# Lecture Notes: A Nanobody on a Nuclear Transport Factor 2 Family Protein

The target is a nuclear transport factor 2 family protein from *Amycolatopsis*; the sequence may be one domain of it. The binder is a nanobody, a single antibody domain that reaches its target mainly through three loops, CDR1, CDR2 and CDR3. Both chains are numbered sequentially from their first residue shown.

Target sequence: MPAADAAHAYIDALLSHDASAVPLAADAHRVENGLPTGSSGADIRWQLENGPQYRVIDAIRDVTVTTDGDQADAHYLLDAGVLGVDLATTEITEHFDVRGGEIHYIEATITPVF

Starting design: QVQLQESGGGLVQAGGSLRLSCAVSGIPIPPEIMYWYRQAPGKQRELVAIISVRGITVYADSAKGRFTISRDNTKNTVYLQMDNLKPEDTAVYYCNALGLLRFYWGQGTQVTVSS

The two are predicted to dock like this:
Amino acid sequence: MPAADAAHAYIDALLSHDASAVPLAADAHRVENGLPTGSSGADIRWQLENGPQYRVIDAIRDVTVTTDGDQADAHYLLDAGVLGVDLATTEITEHFDVRGGEIHYIEATITPVF
Amino acid sequence: QVQLQESGGGLVQAGGSLRLSCAVSGIPIPPEIMYWYRQAPGKQRELVAIISVRGITVYADSAKGRFTISRDNTKNTVYLQMDNLKPEDTAVYYCNALGLLRFYWGQGTQVTVSS
Repeated sequence: MPAADAAHAYIDALLSHDASAVPLAADAHRVENGLPTGSSGADIRWQLENGPQYRVIDAIRDVTVTTDGDQADAHYLLDAGVLGVDLATTEITEHFDVRGGEIHYIEATITPVF
Repeated sequence: QVQLQESGGGLVQAGGSLRLSCAVSGIPIPPEIMYWYRQAPGKQRELVAIISVRGITVYADSAKGRFTISRDNTKNTVYLQMDNLKPEDTAVYYCNALGLLRFYWGQGTQVTVSS
């Protein structure tokens, strides 16, 4: 899978909660703001499908993806809400290392929008 | 390691007031959303109040008009001011946070309201 398509598949899964199309390698790992938050492709897939933290996402907006070879960099806004009330917006900058058509590393910087 | 520590619980007479605090440590930014939940013996855990990092609030019907959620982002602390307390408010109160798109739970603090 091309790096841009892999990044879009991951971002789509945050909202759809269906990670079946996300090309996660078995050794994939994820770091968010310096914190290790995903230890394998199976762990990350389970979180995308079952994680309660993704169930509060109302919308993902302003997605841009740029690529350089096997790497993709995404920027987007993520709106979170509860009980039909939009509560928070975060800005996401997210780097994907995609080798052999599979995601091996994800690094996100998550910044609240005030 | 991200930790949430509640404080401020205790025994209070009906009609009285308590202020709960929840201090968040181990996270490099303020949590996007902070929650208070409560659980009375033999009952399901229920939402009490929500506050976002921007200060937007949501209250459960049981809390409206009596409870006020607030936060101090410089101290990474959320508060629950509980006024006009009733025996049915007796529960363990839990702090919960959505921080860097992950949920964290505190250990809870007991609130007991006597008649």

Every structure and every verdict below is computed: the rankings express how good an interface is predicted to be, and no experiment stands behind them.

In the starting model, CDR1 places Ile29 against the target's Pro112, Glu32 against its Thr90 and Ile33 against its Leu87. CDR2 covers the strand around Leu87: Ile50 touches Val82, Val58 touches Val85, and Ser52 and Ile56 both touch Leu87, with the Ser52 side chain also hydrogen-bonded to the Leu87 backbone. Val53 and Arg54 lie against Phe114. In CDR3, Leu98 and Phe103 meet Gln53, Leu100 and Leu101 share Ile110, and Arg102 forms hydrogen bonds despite sitting near the target's like-charged Arg30.

Each round made one or two replacements in the best design so far. A replacement was carried forward only if the result ranked higher.

## Round 1: Pro30→Lys

Pro30, in CDR1, made only slight contact with the target's Pro112. The replacement swapped a compact, rigid residue for a long, positively charged one.

The predicted effect was negative, and Pro30 stayed. Lys30 reached the target's Phe114, but the binder's Glu32 lost its contact with Thr90. A likely reason is that a charged side chain gains little beside a greasy aromatic ring.

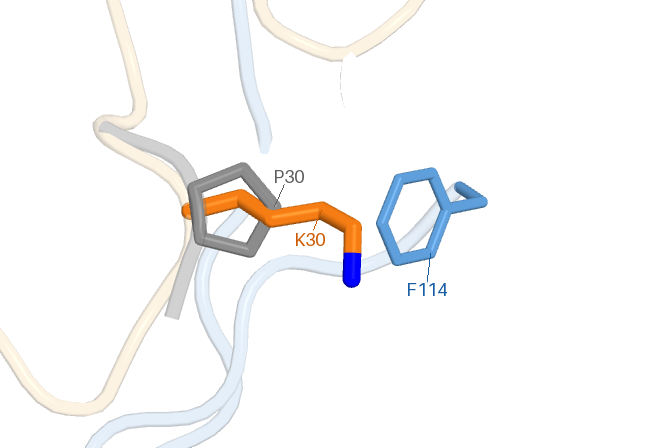
Close-up of Pro30→Lys near the target's Phe114, with the old side chain in gray, the new one in orange and the target residue in blue. In every panel, a dashed line is a polar contact in that particular model; some don't hold up in repeat predictions, and the text doesn't count them.

## Round 2: Phe103→Leu

Phe103, in CDR3, lay against the target's Pro52 and Gln53. Leucine is also hydrophobic, but smaller and without a ring.

The variant ranked lower than the best design so far, which kept Phe103. Leu103 still touched Pro52 and Gln53, and the binder's Leu98 gained contact with Val56. Since the list of neighbors hardly changed, the loss probably reflects the missing aromatic surface.

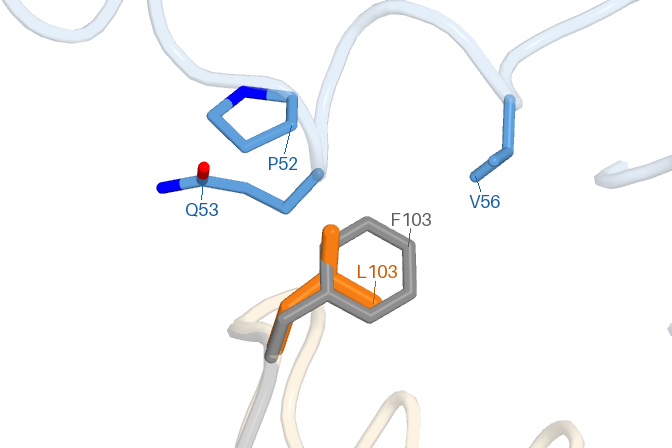
Close-up of Phe103→Leu with the target's Pro52, Gln53 and Val56.

## Round 3: Val58→Pro

Val58, in CDR2, rested against the target's Val85. Proline is of similar size, but its ring restricts the backbone.

In the prediction, this variant came out behind, so Val58 was retained. Pro58 touched Leu87 instead of Val85, while the binder's Glu32 gained Pro112 and its Phe103 gained Val56. Proline's rigidity may have disturbed the local fit, though the added contacts elsewhere do not themselves explain a loss.

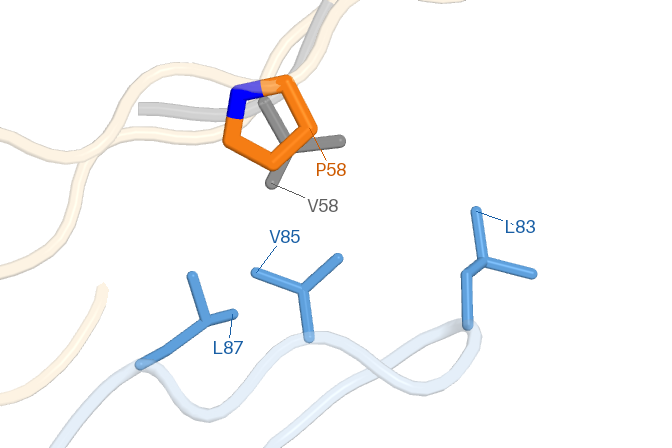
Close-up of Val58→Pro with the target's Leu83, Val85 and Leu87.

## Round 4: Pro30→Gly and Leu101→Ile

Two replacements were made together. Pro30 made its slight contact with the target's Pro112, and Leu101, in CDR3, sat against Leu78 and Ile110. Glycine removes a side chain; isoleucine keeps leucine's size but changes its shape.

Predicted affinity fell by a large margin, and neither replacement was kept. The model gave no trustworthy placement for the variant, so its contacts cannot be read. Glycine's added flexibility in CDR1 may have contributed, but the pair was never separated and neither change can be blamed alone.

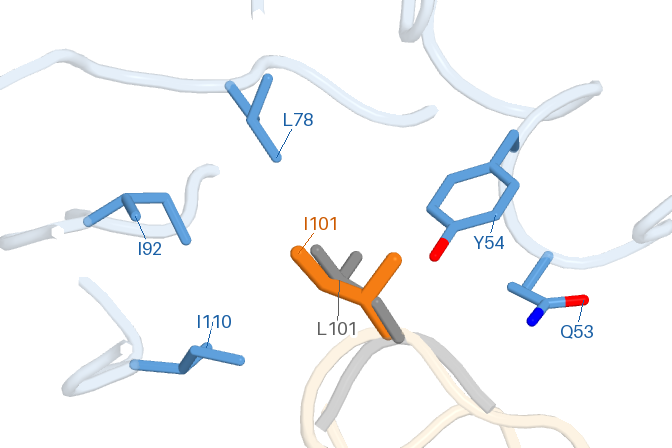
Close-up of Leu101→Ile with the target's Gln53, Tyr54, Leu78, Ile92 and Ile110.

## Round 5: Leu100→Phe

Leu100, in CDR3, touched the target's Asn33 and Ile110. Phenylalanine offers a larger, aromatic surface at the same place.

The variant was predicted to bind more weakly, and Leu100 remained. Phe100 kept Ile110, gave up Asn33 and reached Pro112, which the binder's Glu32 now touched as well. The likeliest reading is that the space here does not suit a bulkier side chain.

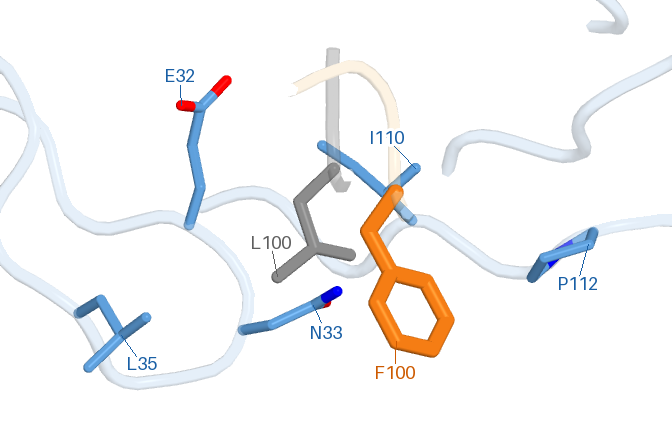
Close-up of Leu100→Phe with the target's Glu32, Asn33, Leu35, Ile110 and Pro112.

## Round 6: Tyr35→Trp and Ile56→Trp

This round put in two tryptophans. Tyr35, at the end of CDR1, only grazed the target's Val56 and Val82; Ile56, in CDR2, lay against Leu87. Both replacements add considerable bulk.

The double variant ranked far lower, and the best design so far went forward without either change. No reliable placement came out of the model. Crowding is a reasonable suspicion, but which tryptophan did more harm is unknown.

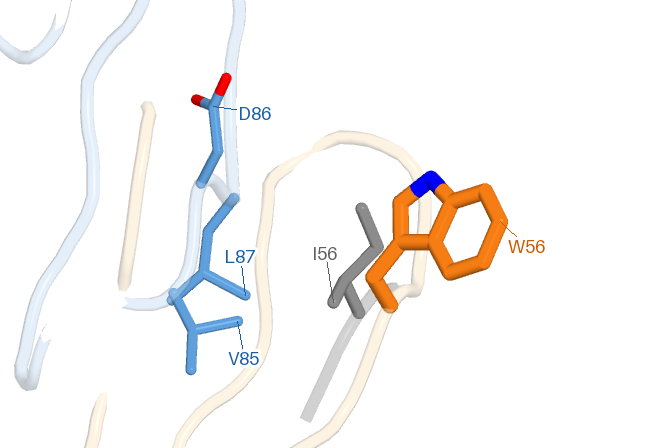
Close-up of Ile56→Trp with the target's Val85, Asp86 and Leu87.

## Round 7: Arg54→Ser

Arg54, in CDR2, stretched along the target's Phe114. Serine is short, polar and uncharged.

The predicted effect was negative, so the arginine stayed. Ser54 still touched Phe114, and the binder's Phe103 picked up Val56. A shorter side chain can cover less of the phenylalanine, which may be why the swap cost something even with the contact nominally preserved.

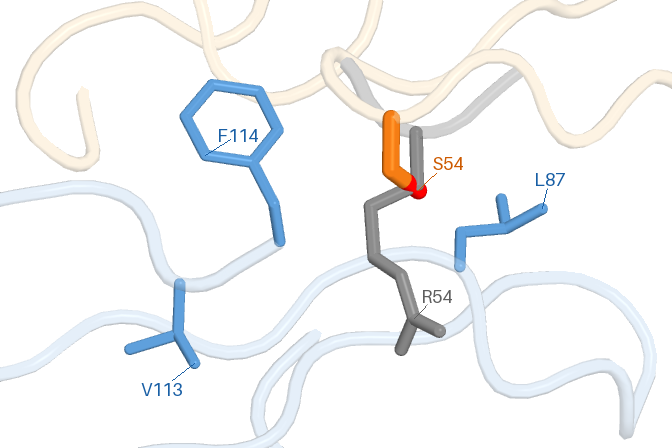
Close-up of Arg54→Ser with the target's Leu87, Val113 and Phe114.

## Round 8: Leu100→Asp

The round returned to Leu100, still in contact with the target's Asn33 and Ile110. Aspartate is smaller than leucine and negatively charged.

Again the variant ranked lower, and Leu100 was kept. There were polar gains: Asp100 hydrogen-bonded to Asn33, the binder's Arg102 formed a salt bridge with the target's Glu32, and the binder's Glu32 exchanged its packing against Thr90 for a hydrogen bond. Arg102, however, lost its hydrogen bond to Gln47. Placing a charge against hydrophobic Ile110 probably outweighed the gains.

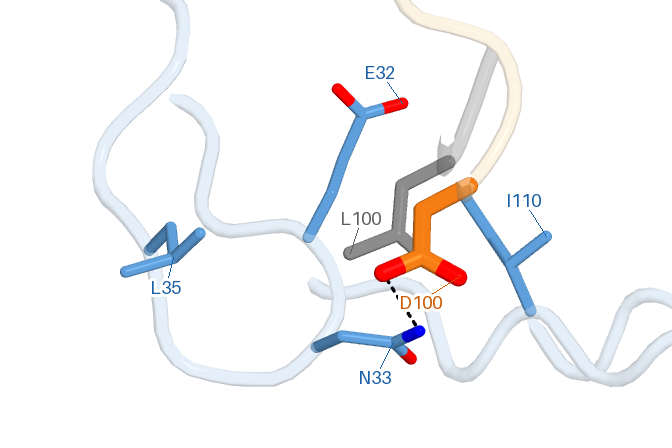
Close-up of Leu100→Asp with the target's Glu32, Asn33, Leu35 and Ile110.

## Round 9: Ile33→Phe

Ile33, in CDR1, sat against the target's Leu87. Phenylalanine is larger and stays hydrophobic.

Predicted affinity fell, and Ile33 was retained. This happened although Phe33 touched more of the target: Val56, Ala80, Leu87 and Ala88. Meanwhile the binder's Val58 lost Val85. The bigger ring may have pushed its surroundings out of a good fit, a reminder that a longer list of contacts is not automatically a better interface.

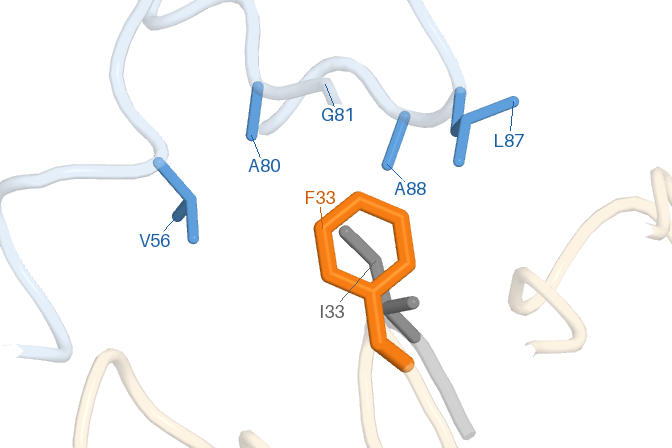
Close-up of Ile33→Phe with the target's Val56, Ala80, Gly81, Leu87 and Ala88.

## Round 10: Arg102→Pro

Arg102, in CDR3, had a mixed position. Its side chain hydrogen-bonded to Gln47 and to the backbone of Thr37 and lay against Thr37, yet it was close to the target's Arg30, which carries the same charge. Proline removes the charge and the hydrogen-bonding side chain together.

The variant came out far behind in the prediction, and Arg102 stayed. The model found no dependable pose. Proline cannot replace the arginine's side-chain hydrogen bonds, and their loss plausibly outweighed any relief from the like charge.

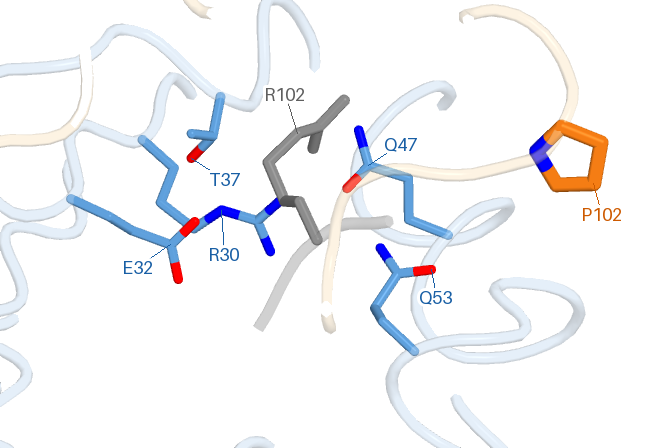
Close-up of Arg102→Pro, the variant laid onto the earlier design's pose, with the target's Arg30, Glu32, Thr37, Gln47 and Gln53.

## Round 11: Val58→His

Val58 was tested again, still resting against the target's Val85. Histidine brings a larger, polar ring.

It was predicted to bind more weakly, and the valine remained. His58 held no lasting contact with the target, though the binder's Ile33 gained Ala80 and its Phe103 gained Val56. A polar ring is probably a poor substitute for a small aliphatic group beside a valine.

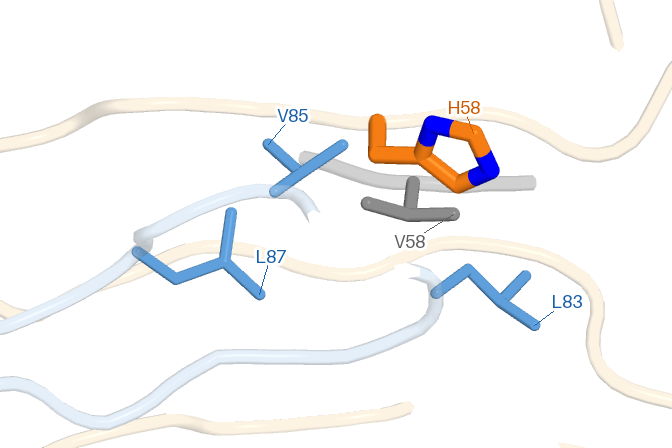
Close-up of Val58→His with the target's Leu83, Val85 and Leu87.

## Round 12: Ile29→Leu

Ile29, in CDR1, touched the target's Pro112. Leucine has the same number of atoms but branches at a different point.

The variant ranked higher and became the best design so far, so Leu29 was carried forward. Leu29 touched both Thr111 and Pro112. Nearby in the binder, Pro30 gained Phe114, Glu32 gained Pro112 and Ile33 gained Ala88. The different shape of leucine may simply fit this edge better.

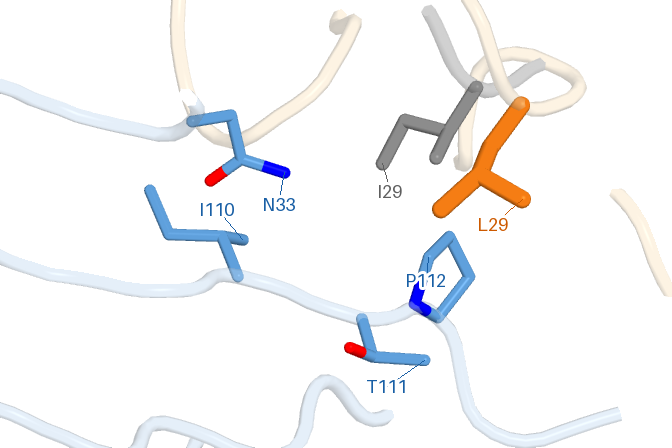
Close-up of Ile29→Leu with the target's Asn33, Ile110, Thr111 and Pro112.

## Round 13: Val58→Ile

With Leu29 in place, Val58 still lay against the target's Val85. Isoleucine adds one carbon and keeps the aliphatic character.

The predicted effect was neutral, and Val58 was kept. Ile58 touched Val85 and also Leu87, while the binder's Ile33 lost Ala88. The close similarity of the two side chains probably explains the small effect.

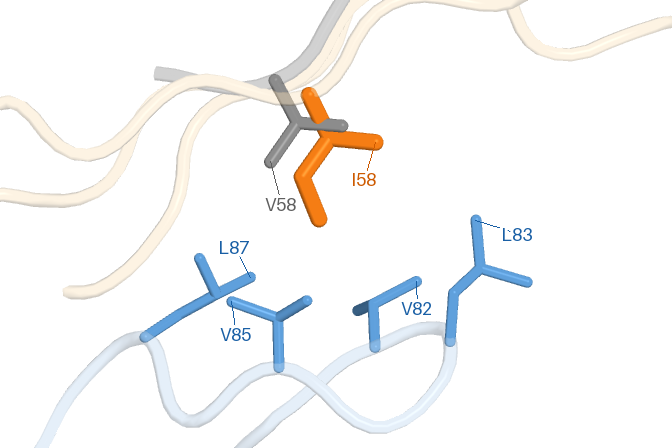
Close-up of Val58→Ile with the target's Val82, Leu83, Val85 and Leu87.

## Round 14: Ile56→Thr

Ile56, in CDR2, rested against the target's Leu87. Threonine is slightly smaller and carries a hydroxyl group.

The two designs ranked about level, so Ile56 stayed. Thr56 still touched Leu87, and the binder's Arg54 formed a salt bridge with Asp86, but Ile33 again lost Ala88. Threonine retains a methyl group, which may be enough for this contact.

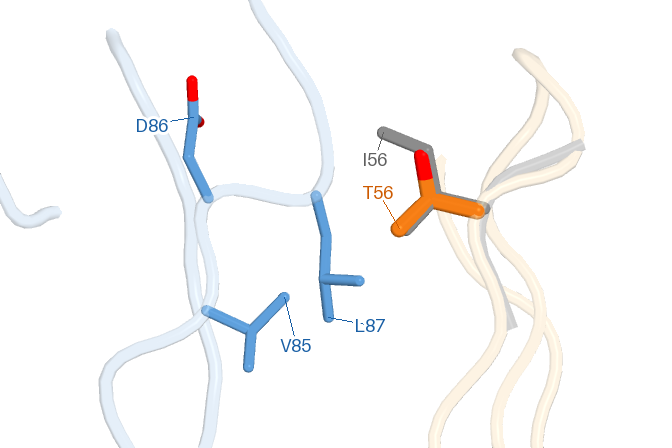
Close-up of Ile56→Thr with the target's Val85, Asp86 and Leu87.

## Round 15: Leu100→Gly

In the design carrying Leu29, Leu100 touched the target's Asn33, Ile110 and Pro112. Glycine takes the whole side chain away.

This variant came out ahead in the prediction, and Gly100 joined Leu29 in the best design so far. The contacts alone would not suggest it: Gly100 only skimmed Asn33 and Ile110, and the binder's Glu32 and Ile33 lost Pro112 and Ala88. Perhaps a side chain here crowded the interface, which would also fit the poor showing of phenylalanine.

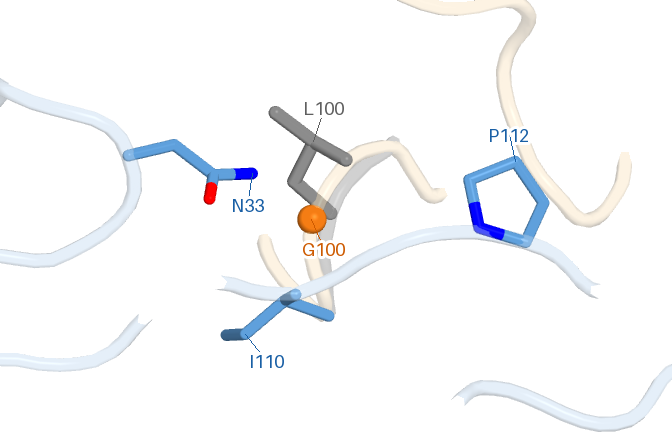
Close-up of Leu100→Gly with the target's Asn33, Ile110 and Pro112.

## Round 16: Leu29→Tyr and Glu32→Ile

Two CDR1 replacements came together. Leu29 touched the target's Thr111 and Pro112, and Glu32 touched Thr90. The first change brings in an aromatic ring with a hydroxyl; the second turns a charged residue into a hydrophobic one.

The pair was predicted to bind more tightly, and both were carried forward. Tyr29 added Asn33 to its neighbors, Ile32 met Ala88, Thr90 and Pro112, and the binder's Pro28 gained Asn33. Greater hydrophobic and aromatic surface is a likely reason, but the two were not tested apart.

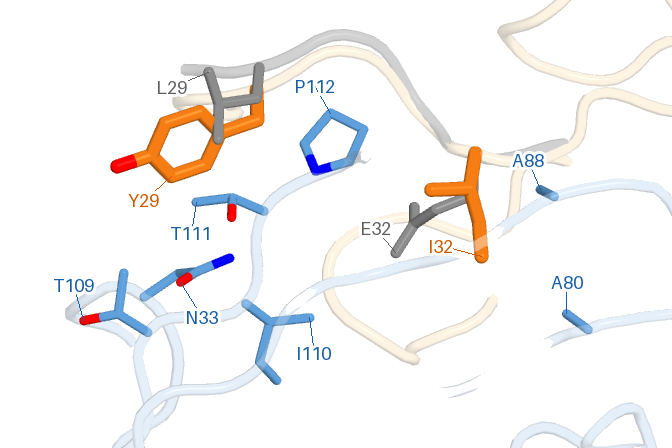
Close-up of Leu29→Tyr and Glu32→Ile with the target's Asn33, Ala80, Ala88, Thr109, Ile110, Thr111 and Pro112.

## Round 17: Ile50→Ser and Ser52→Arg

Both replacements fell in CDR2. Ile50 lay against the target's Val82; Ser52 touched Leu87 and hydrogen-bonded to its backbone. One change makes a hydrophobic residue small and polar, the other makes a small residue long and charged.

The variant ranked far lower, and neither change was kept. No credible pose emerged. Losing hydrophobic surface while adding a bulky charge could account for this, but the shares cannot be divided.

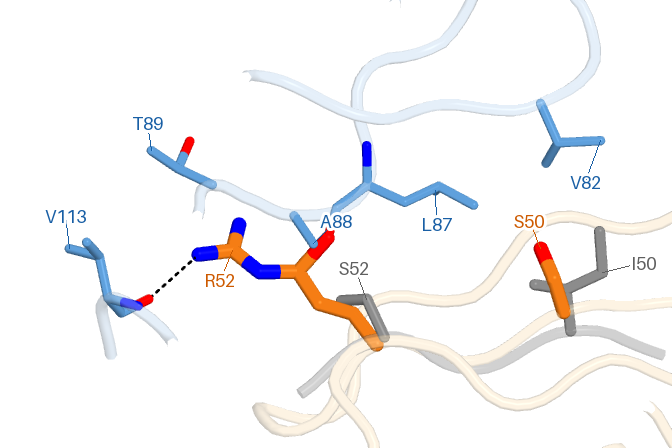
Close-up of Ser52→Arg and Ile50→Ser with the target's Val82, Leu87, Ala88, Thr89 and Val113.

## The final design and what this target wants

The overall best was the design from Round 16. It differs from the start by Ile29→Tyr, Glu32→Ile and Leu100→Gly, and it ranked far higher than the start.

Final design: QVQLQESGGGLVQAGGSLRLSCAVSGIPYPPIIMYWYRQAPGKQRELVAIISVRGITVYADSAKGRFTISRDNTKNTVYLQMDNLKPEDTAVYYCNALGGLRFYWGQGTQVTVSS

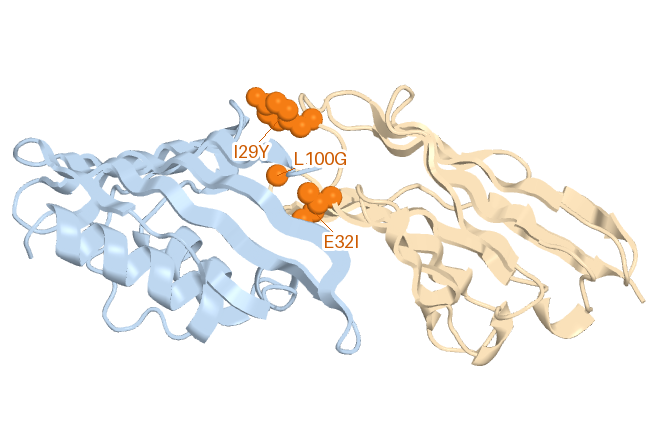
The whole final complex, with the target in pale blue, the binder in pale orange and the side chains that differ from the start as orange spheres.

The predictions favor a largely hydrophobic CDR1 and CDR2 surface against the target's strands. At position 29, leucine ranked above isoleucine, and tyrosine rose further alongside isoleucine at 32; that last gain belongs to the pair. Position 33 favors isoleucine over phenylalanine. Position 58 favors a small aliphatic side chain, valine or isoleucine, over proline or histidine. Position 56 accepts isoleucine or threonine, while tryptophan there failed only in company with another change. Arginine is preferred to serine at 54, beside Phe114. Ile50 and Ser52 are best left alone, though their separate roles are unresolved.

In CDR3, the predictions favor phenylalanine at 103 against Pro52 and Gln53, arginine over proline at 102, and glycine at 100, where leucine, phenylalanine and aspartate all ranked lower. Leu101, against Leu78 and Ile110, was changed only together with Pro30, so its importance is likely but unproven.

What to avoid, then, is lysine at 30, extra bulk at 33 or 100, and proline at 58 or 102. Above all, contacts should not simply be counted: some variants touched more of the target and still ranked lower.